# Designing a minibinder against a bacterial FHA domain-containing protein

Target sequence: MMDEGPLNEAQSVNAAKSSSRRIGRFVIEIMNGPEDGRIIECREFPITIGRASDNIVHLPYDHLISRHHATIEREGDSLTLTDLKSTNGTFFREHKVQGQVAIDLNKLLRVGATLLTVRLRSVKG

Starting binder: MSEIERSIIDRAREFFREFIELLRSGGSPEELREFERRFEEKESEVARKGSSDSDEVYRAFLIFRAIFRLIRRFIRRLLRR

Predicted complex (target, then binder):
Amino acid sequence: MMDEGPLNEAQSVNAAKSSSRRIGRFVIEIMNGPEDGRIIECREFPITIGRASDNIVHLPYDHLISRHHATIEREGDSLTLTDLKSTNGTFFREHKVQGQVAIDLNKLLRVGATLLTVRLRSVKG
Amino acid sequence: MSEIERSIIDRAREFFREFIELLRSGGSPEELREFERRFEEKESEVARKGSSDSDEVYRAFLIFRAIFRLIRRFIRRLLRR
């Protein structure tokens, strides 16, 4: 049994972000391959990306993606893409991500053979 | 227009022309499935080019993707009936 249980990082400090009542939601759109056009609604961070079924962005058909390939985290109003030491790398605007990089909405990023975009979807009531 | 951007646009035009020619020649179910297979292989080539850091190349990729998805949807509809 792993007895690191009291270290759920919450150490009584995980205060909710003050902007939780934003009107938009983040979505991931798959932009190529067998799942081209699939929309994944992402309601919390980090957004996990990989071949394993426990990822929010689960890509089981991509043979070049690692089980736990990359994450996208929110830092204030910006997004940070982190490569989790993936076998084939993570790319943003054709540059291989060295650890992590700030990314833009509505631009392509690549994990394995899959192209993705991150978009902000309005919630209209 | 960059060489990569032009290549993507030319590819889209070529695909559309090939598709129209296929339909005019009969477009049997086997021919449509084979066209879709080739088409998807070429999508992979174009997709790699679309990850460029150029906004113009990204826009060209979106145009290609729109055409690709339209043709794929049309083929899938024909094969269903």
């Amino acid at each position: 049994m792993m007895d690191e249980g009291p270290l759920n990082e919450a150490q009584s400090v995980n205060a909710a972000k003050s902007s939780s009542r934003r009107i938009g939601r983040f979505v991931i759109e798959i932009m190529n391959g067998p799942e081209d056009g699939r929309i994944i609604e992402c309601r919390e961070f980090p957004i996990t990306i990989g071949r394993a079924s426990d990822n929010i962005v689960h890509l089981p058909y991509d043979h070049l993606i690692s089980r736990h390939h990359a994450t996208i985290e929110r830092e204030g109003d910006s997004l940070t893409l982190t490569d989790l030491k993936s076998t084939n790398g993570t790319f943003f605007r054709e540059h291989k991500v060295q650890g992590q990089v700030a990314i833009d909405l509505n631009k392509l990023l690549r994990v394995g053979a899959t192209l993705l975009t991150v978009r902000l979807r309005s919630v209209k009531g | 227009m960059s060489e990569i951007e032009r290549s993507i646009i030319d590819r889209a035009r070529e695909f559309f022309r090939e598709f129209i020619e296929l339909l005019r020649s009969g477009g049997s179910p086997e021919e449509l499935r084979e066209f879709e297979r080739r088409f998807e292989e070429k999508e992979s080539e174009v997709a790699r080019k679309g990850s460029s850091d150029s906004d113009e190349v990204y826009r060209a990729f979106l145009i290609f993707r729109a055409i690709f998805r339209l043709i794929r949807r049309f083929i899938r509809r024909l094969l269903r009936r």

All structures and changes in binding described here were computed by a model that evaluates predicted interfaces; none was measured.

## The binder's loop and the helices flanking it

The first trial made G50A/S51M in the binder. G50, at the end of helix 2, grazed the target's L108, and S51, in the following loop, formed a backbone hydrogen bond with the target's E94. Predicted affinity increased, and this design became the baseline. A50 still only grazed L108, whereas M51 kept the hydrogen bond and packed against the target's F91, L108, L109 and R110. Covering this largely hydrophobic patch probably explained the gain, though methionine was not tested alone.

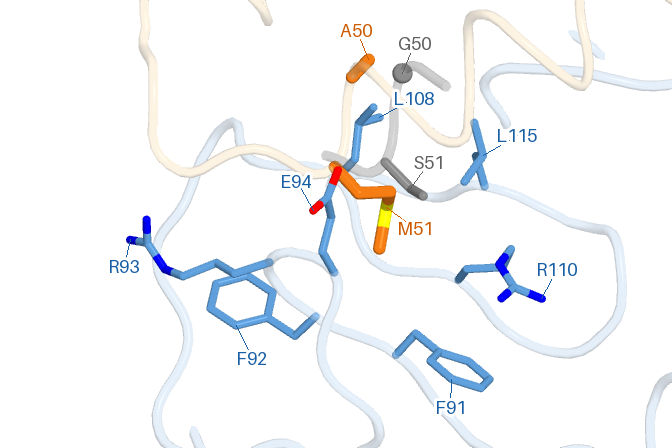
G50A/S51M near the target's F91, L108 and R110, with old side chains gray, new ones orange and target residues blue. These views use one predicted model apiece and draw its polar contacts as dashes; the text follows the consensus of the predictions, so the two can differ.

Next came S52P/R72K. S52 brushed the target's E94, and R72, on helix 3, hydrogen-bonded to the backbone of the target's G33. Predicted affinity decreased. P52 packed against E94, but the shorter K72 lost the hydrogen bond, and proline may also have constrained the loop.

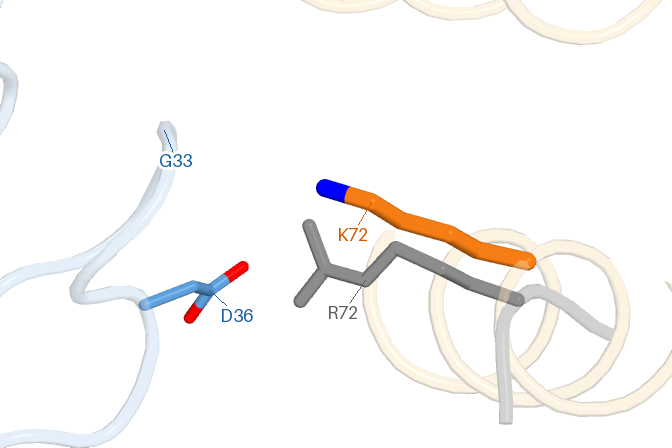
R72K beside the target's G33 and D36.

S52V/R65I paired the same loop position with a helix 3 arginine. R65 formed salt bridges with the target's E29 and D36, hydrogen-bonded to the backbone of I30 and M31, and packed on M31. The result was a decrease in predicted affinity. V52 stayed peripheral, and I65 could make none of those polar bonds. The binder's R69 took over E29 and I30, apparently without fully compensating.

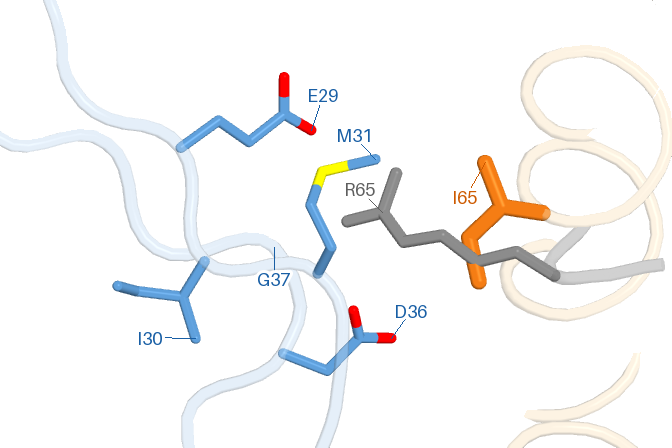
R65I among the target's E29, I30, M31 and D36.

In S44A/S54D, S44 on helix 2 had no lasting target contact, and S54 in the loop just reached the target's K107. Predicted affinity increased, giving a new baseline. Neither new residue engaged the target, although the binder's F61 gained packing on L115 and R65 on D36. The cause was unclear; alanine may have steadied helix 2, or aspartate the start of helix 3.

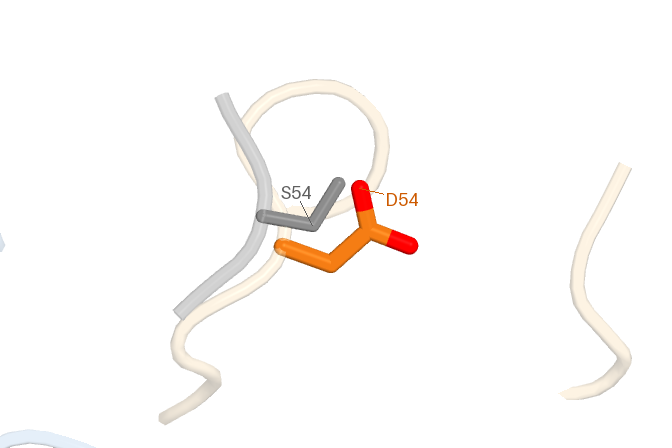
S54D, with no target residue close enough to be drawn.

D55S/Y58Q changed the start of helix 3, where D55 formed a salt bridge with the target's K107 and Y58 lay against L108 and T117. This pair decreased predicted affinity. S55 gave up the bridge, while Q58 kept L108 and hydrogen-bonded to the target's N106 backbone. That bond seemingly could not replace a charge pair and an aromatic ring.

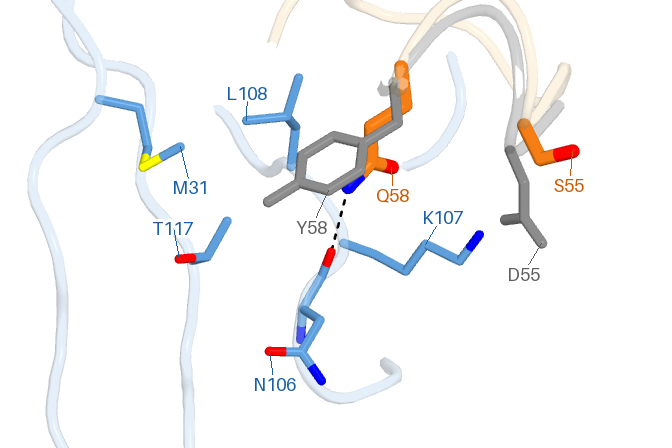
D55S/Y58Q near the target's N106, K107, L108 and T117.

## The target's hydrophobic and acidic patches

M51Q/Y58T altered two residues resting on the target's L108, with M51 also covering F91, F92, L109 and R110. Predicted affinity decreased sharply, and the binder could no longer be placed reliably. Both replacements offered less nonpolar surface, which probably left the patch poorly covered.

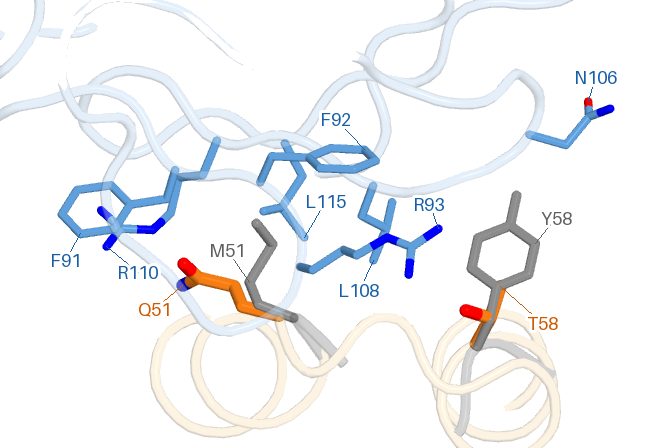
M51Q/Y58T laid onto the earlier design's pose, near the target's F91, L108 and L115.

The following trial was D53N/R65E. D53, in the loop, formed a salt bridge with the target's R93, and R65 held its network around E29 and D36. There was a large decrease in predicted affinity, with no trustworthy binding arrangement. Glutamate would have faced two target carboxylates, and neutral asparagine could not have kept the R93 bridge.

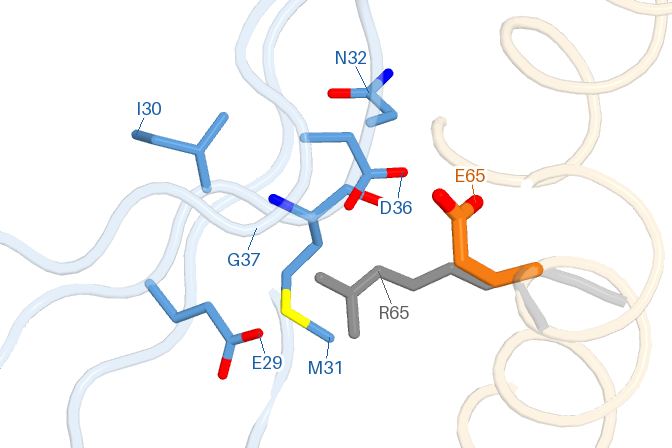
R65E laid onto the earlier design's pose, near the target's E29, M31 and D36.

M51E/L62F replaced the methionine on the hydrophobic patch and a helix 3 leucine that only skimmed the target's M31. Predicted affinity decreased steeply, and the model settled on no convincing complex. Burying a charge against F91 and L108 would be costly, although the bulkier F62 may have contributed.

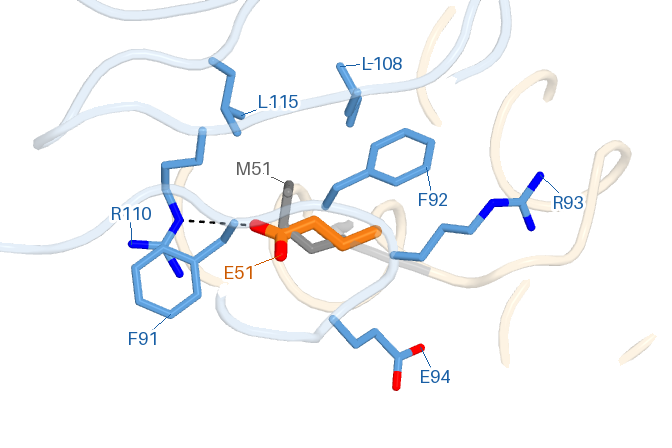
M51E facing the target's F91, L108, R110 and L115.

R65Y/R69T exchanged two arginines one helical turn apart, both salt-bridged to the target's D36. Again predicted affinity decreased greatly, and the binder's position became uncertain. The acidic patch had probably lost its countercharge, with no R69 left to stand in for R65.

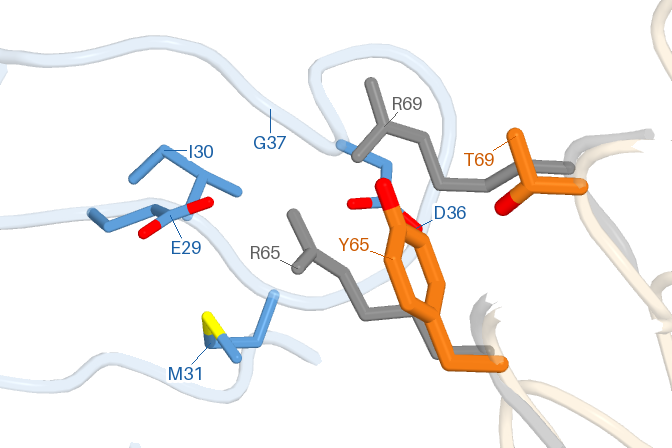
R65Y/R69T laid onto the earlier design's pose, near the target's E29 and D36.

## Around the target's N32–P34 loop

E40F/R76K involved positions on helices 2 and 3 that had no persistent contact with the target. Predicted affinity increased, and the pair joined the baseline. K76 stayed clear, but F40 packed on the target's G33 and P34. The ring was the likelier contributor, since exposed glycine backbone and proline offer good surfaces for an aromatic side chain.

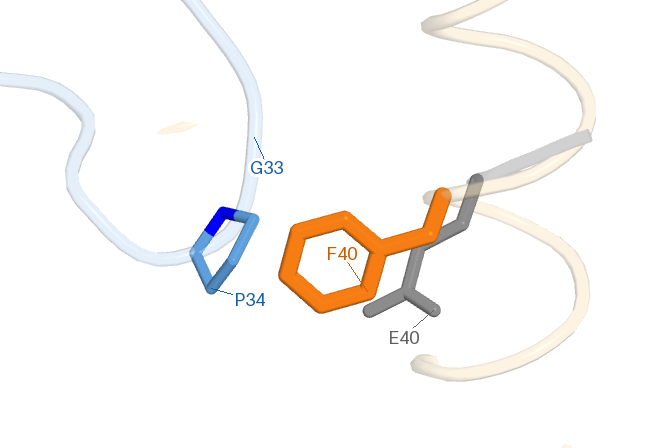
E40F beside the target's G33 and P34.

Then came E43M/R72Y. E43, on helix 2, packed on the target's N32 and hydrogen-bonded to the G33 backbone, despite lying near the like-charged D36. R72 by now only grazed G33 and P34. A large decrease in predicted affinity followed. M43 kept the N32 packing but not the hydrogen bond, Y72 found no stable contact, and M51 lost its contact with the target's L115. The polar link to G33 may have mattered more than the nearby repulsion.

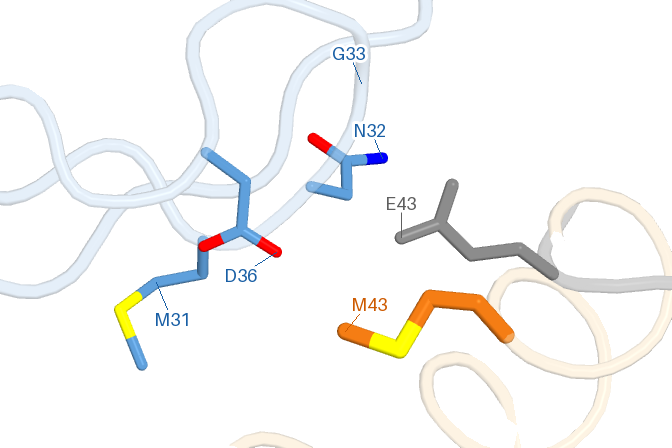
E43M near the target's N32, G33 and D36.

Y58R/R65K changed the tyrosine on the target's L108 and the arginine bridging E29 and D36. Predicted affinity decreased markedly. R58 left L108 for N106 and K107, putting positive charges together. K65 retained D36 and M31 but ceded E29 and I30 to the binder's R69, while F40 lost P34 and E43 its bond to G33. Lysine probably could not reproduce arginine's branched hydrogen bonding, though R58 may have been just as costly.

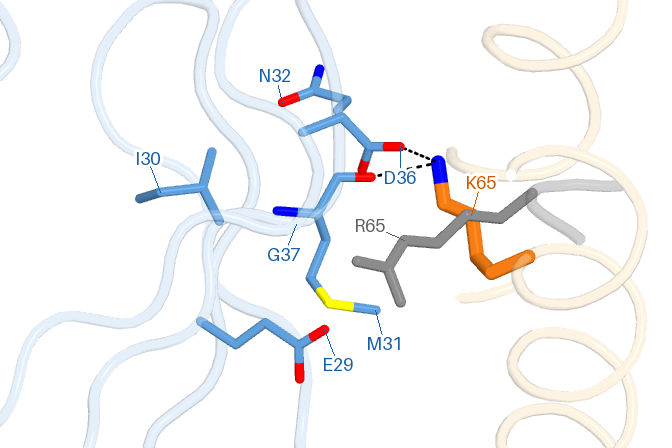
R65K near the target's E29, I30, M31 and D36.

A47V/M51W enlarged two hydrophobic residues: A47, on helix 2, touched the target's L115, and M51 spanned the patch from F91 to L115. The substitutions decreased predicted affinity considerably. V47 kept L115 and added N32, but W51 contacted only E94. The rigid indole apparently did not fit where flexible methionine had.

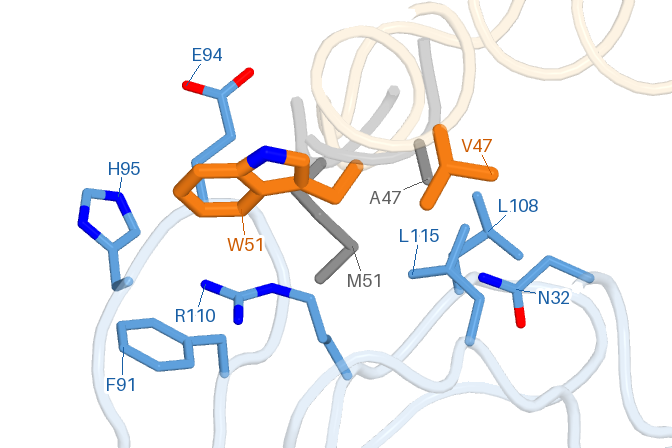
A47V/M51W near the target's N32, F91, E94 and L115.

In F68E/R72Y, both on helix 3, F68 had no consistent target contact and R72 lightly touched G33 and P34. Predicted affinity increased, and this became the baseline. E68 packed on the target's N32 and D36 and hydrogen-bonded to the G33 backbone, despite sharing D36's charge. Y72 now packed on G33 and P34, and F40 extended to the target's Y61, D62 and A113, although the binder lost its E43–N32 packing and D55–K107 bridge. Since Y72 had made no such contacts alongside M43, its value seemed to depend on its neighbors.

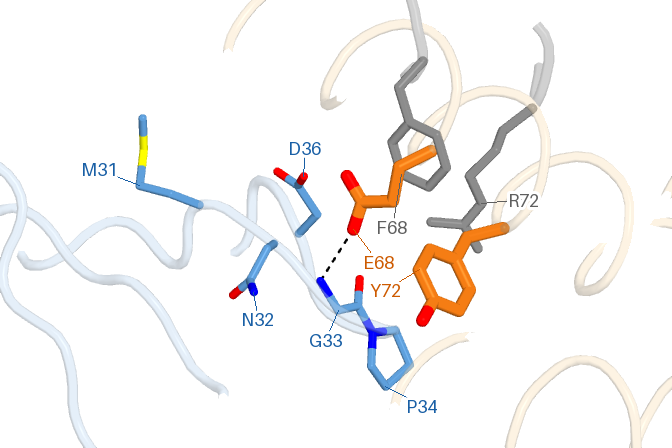
F68E/R72Y around the target's N32, G33, P34 and D36.

## The edge near the target's E94 and K107

Y58K/I71V altered the tyrosine resting on the target's L108 and a helix 3 isoleucine with no regular target contact. Predicted affinity decreased. V71 remained out of contact, and K58 traded L108 packing for proximity to the positive K107, a likely source of repulsion. The binder's D53 also lost packing on R93 and E94, and F61 on M31.

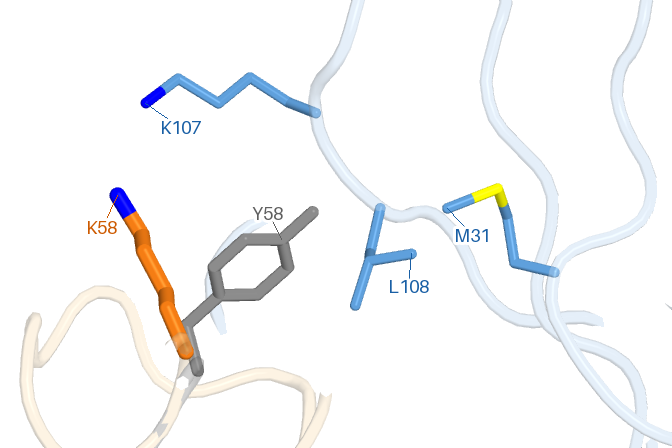
Y58K near the target's M31, K107 and L108.

S52T/D55E modified a serine that brushed the target's E94 and an aspartate that no longer engaged the target. With these substitutions, predicted affinity decreased. T52 packed on and hydrogen-bonded to E94, while D53 lost its packing there, and E55 merely grazed K107. The contacts did not clearly explain the loss.

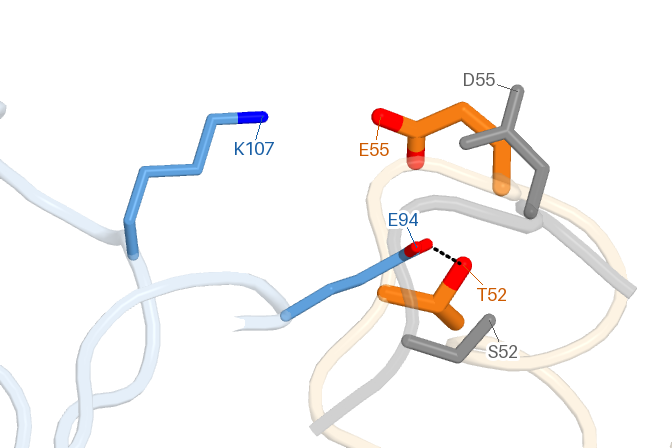
S52T/D55E beside the target's E94 and K107.

## What the target wants from a binder

The best design was the baseline established by F68E/R72Y, carrying E40F/S44A/G50A/S51M/S54D/F68E/R72Y/R76K. Its interface was modelled with confidence, and its predicted affinity was far higher than at the start.

Final binder: MSEIERSIIDRAREFFREFIELLRSGGSPEELREFERRFFEKEAEVARKAMSDDDEVYRAFLIFRAIERLIYRFIKRLLRR

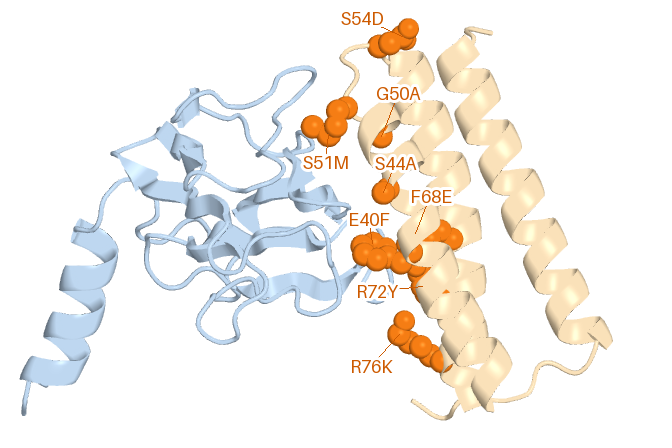
The final complex, with the target pale blue, the binder pale orange and side chains that differ from the start as orange spheres.

Because substitutions came in pairs, individual preferences remained inferences. Over the target's F91, L108 and L115, the predictions favored a flexible hydrophobic side chain at binder position 51, supported by a small A47 and aromatic Y58 and F61. At the target's E29 and D36, they favored arginine at 65, which also bonded to the M31 backbone, with R69 beside it. D53 supplied the opposite charge for the target's R93.

Around the target's G33 and P34, the favored combination was aromatic rings at binder positions 40 and 72 and glutamates at 43 and 68. In the final model, E68 hydrogen-bonded to the G33 backbone and K76 to that of P34.

The predictions argued against polar, acidic or oversized residues at 51, against giving up the ring at 58, particularly for a positive charge next to the target's K107, and against replacing R65, even with lysine.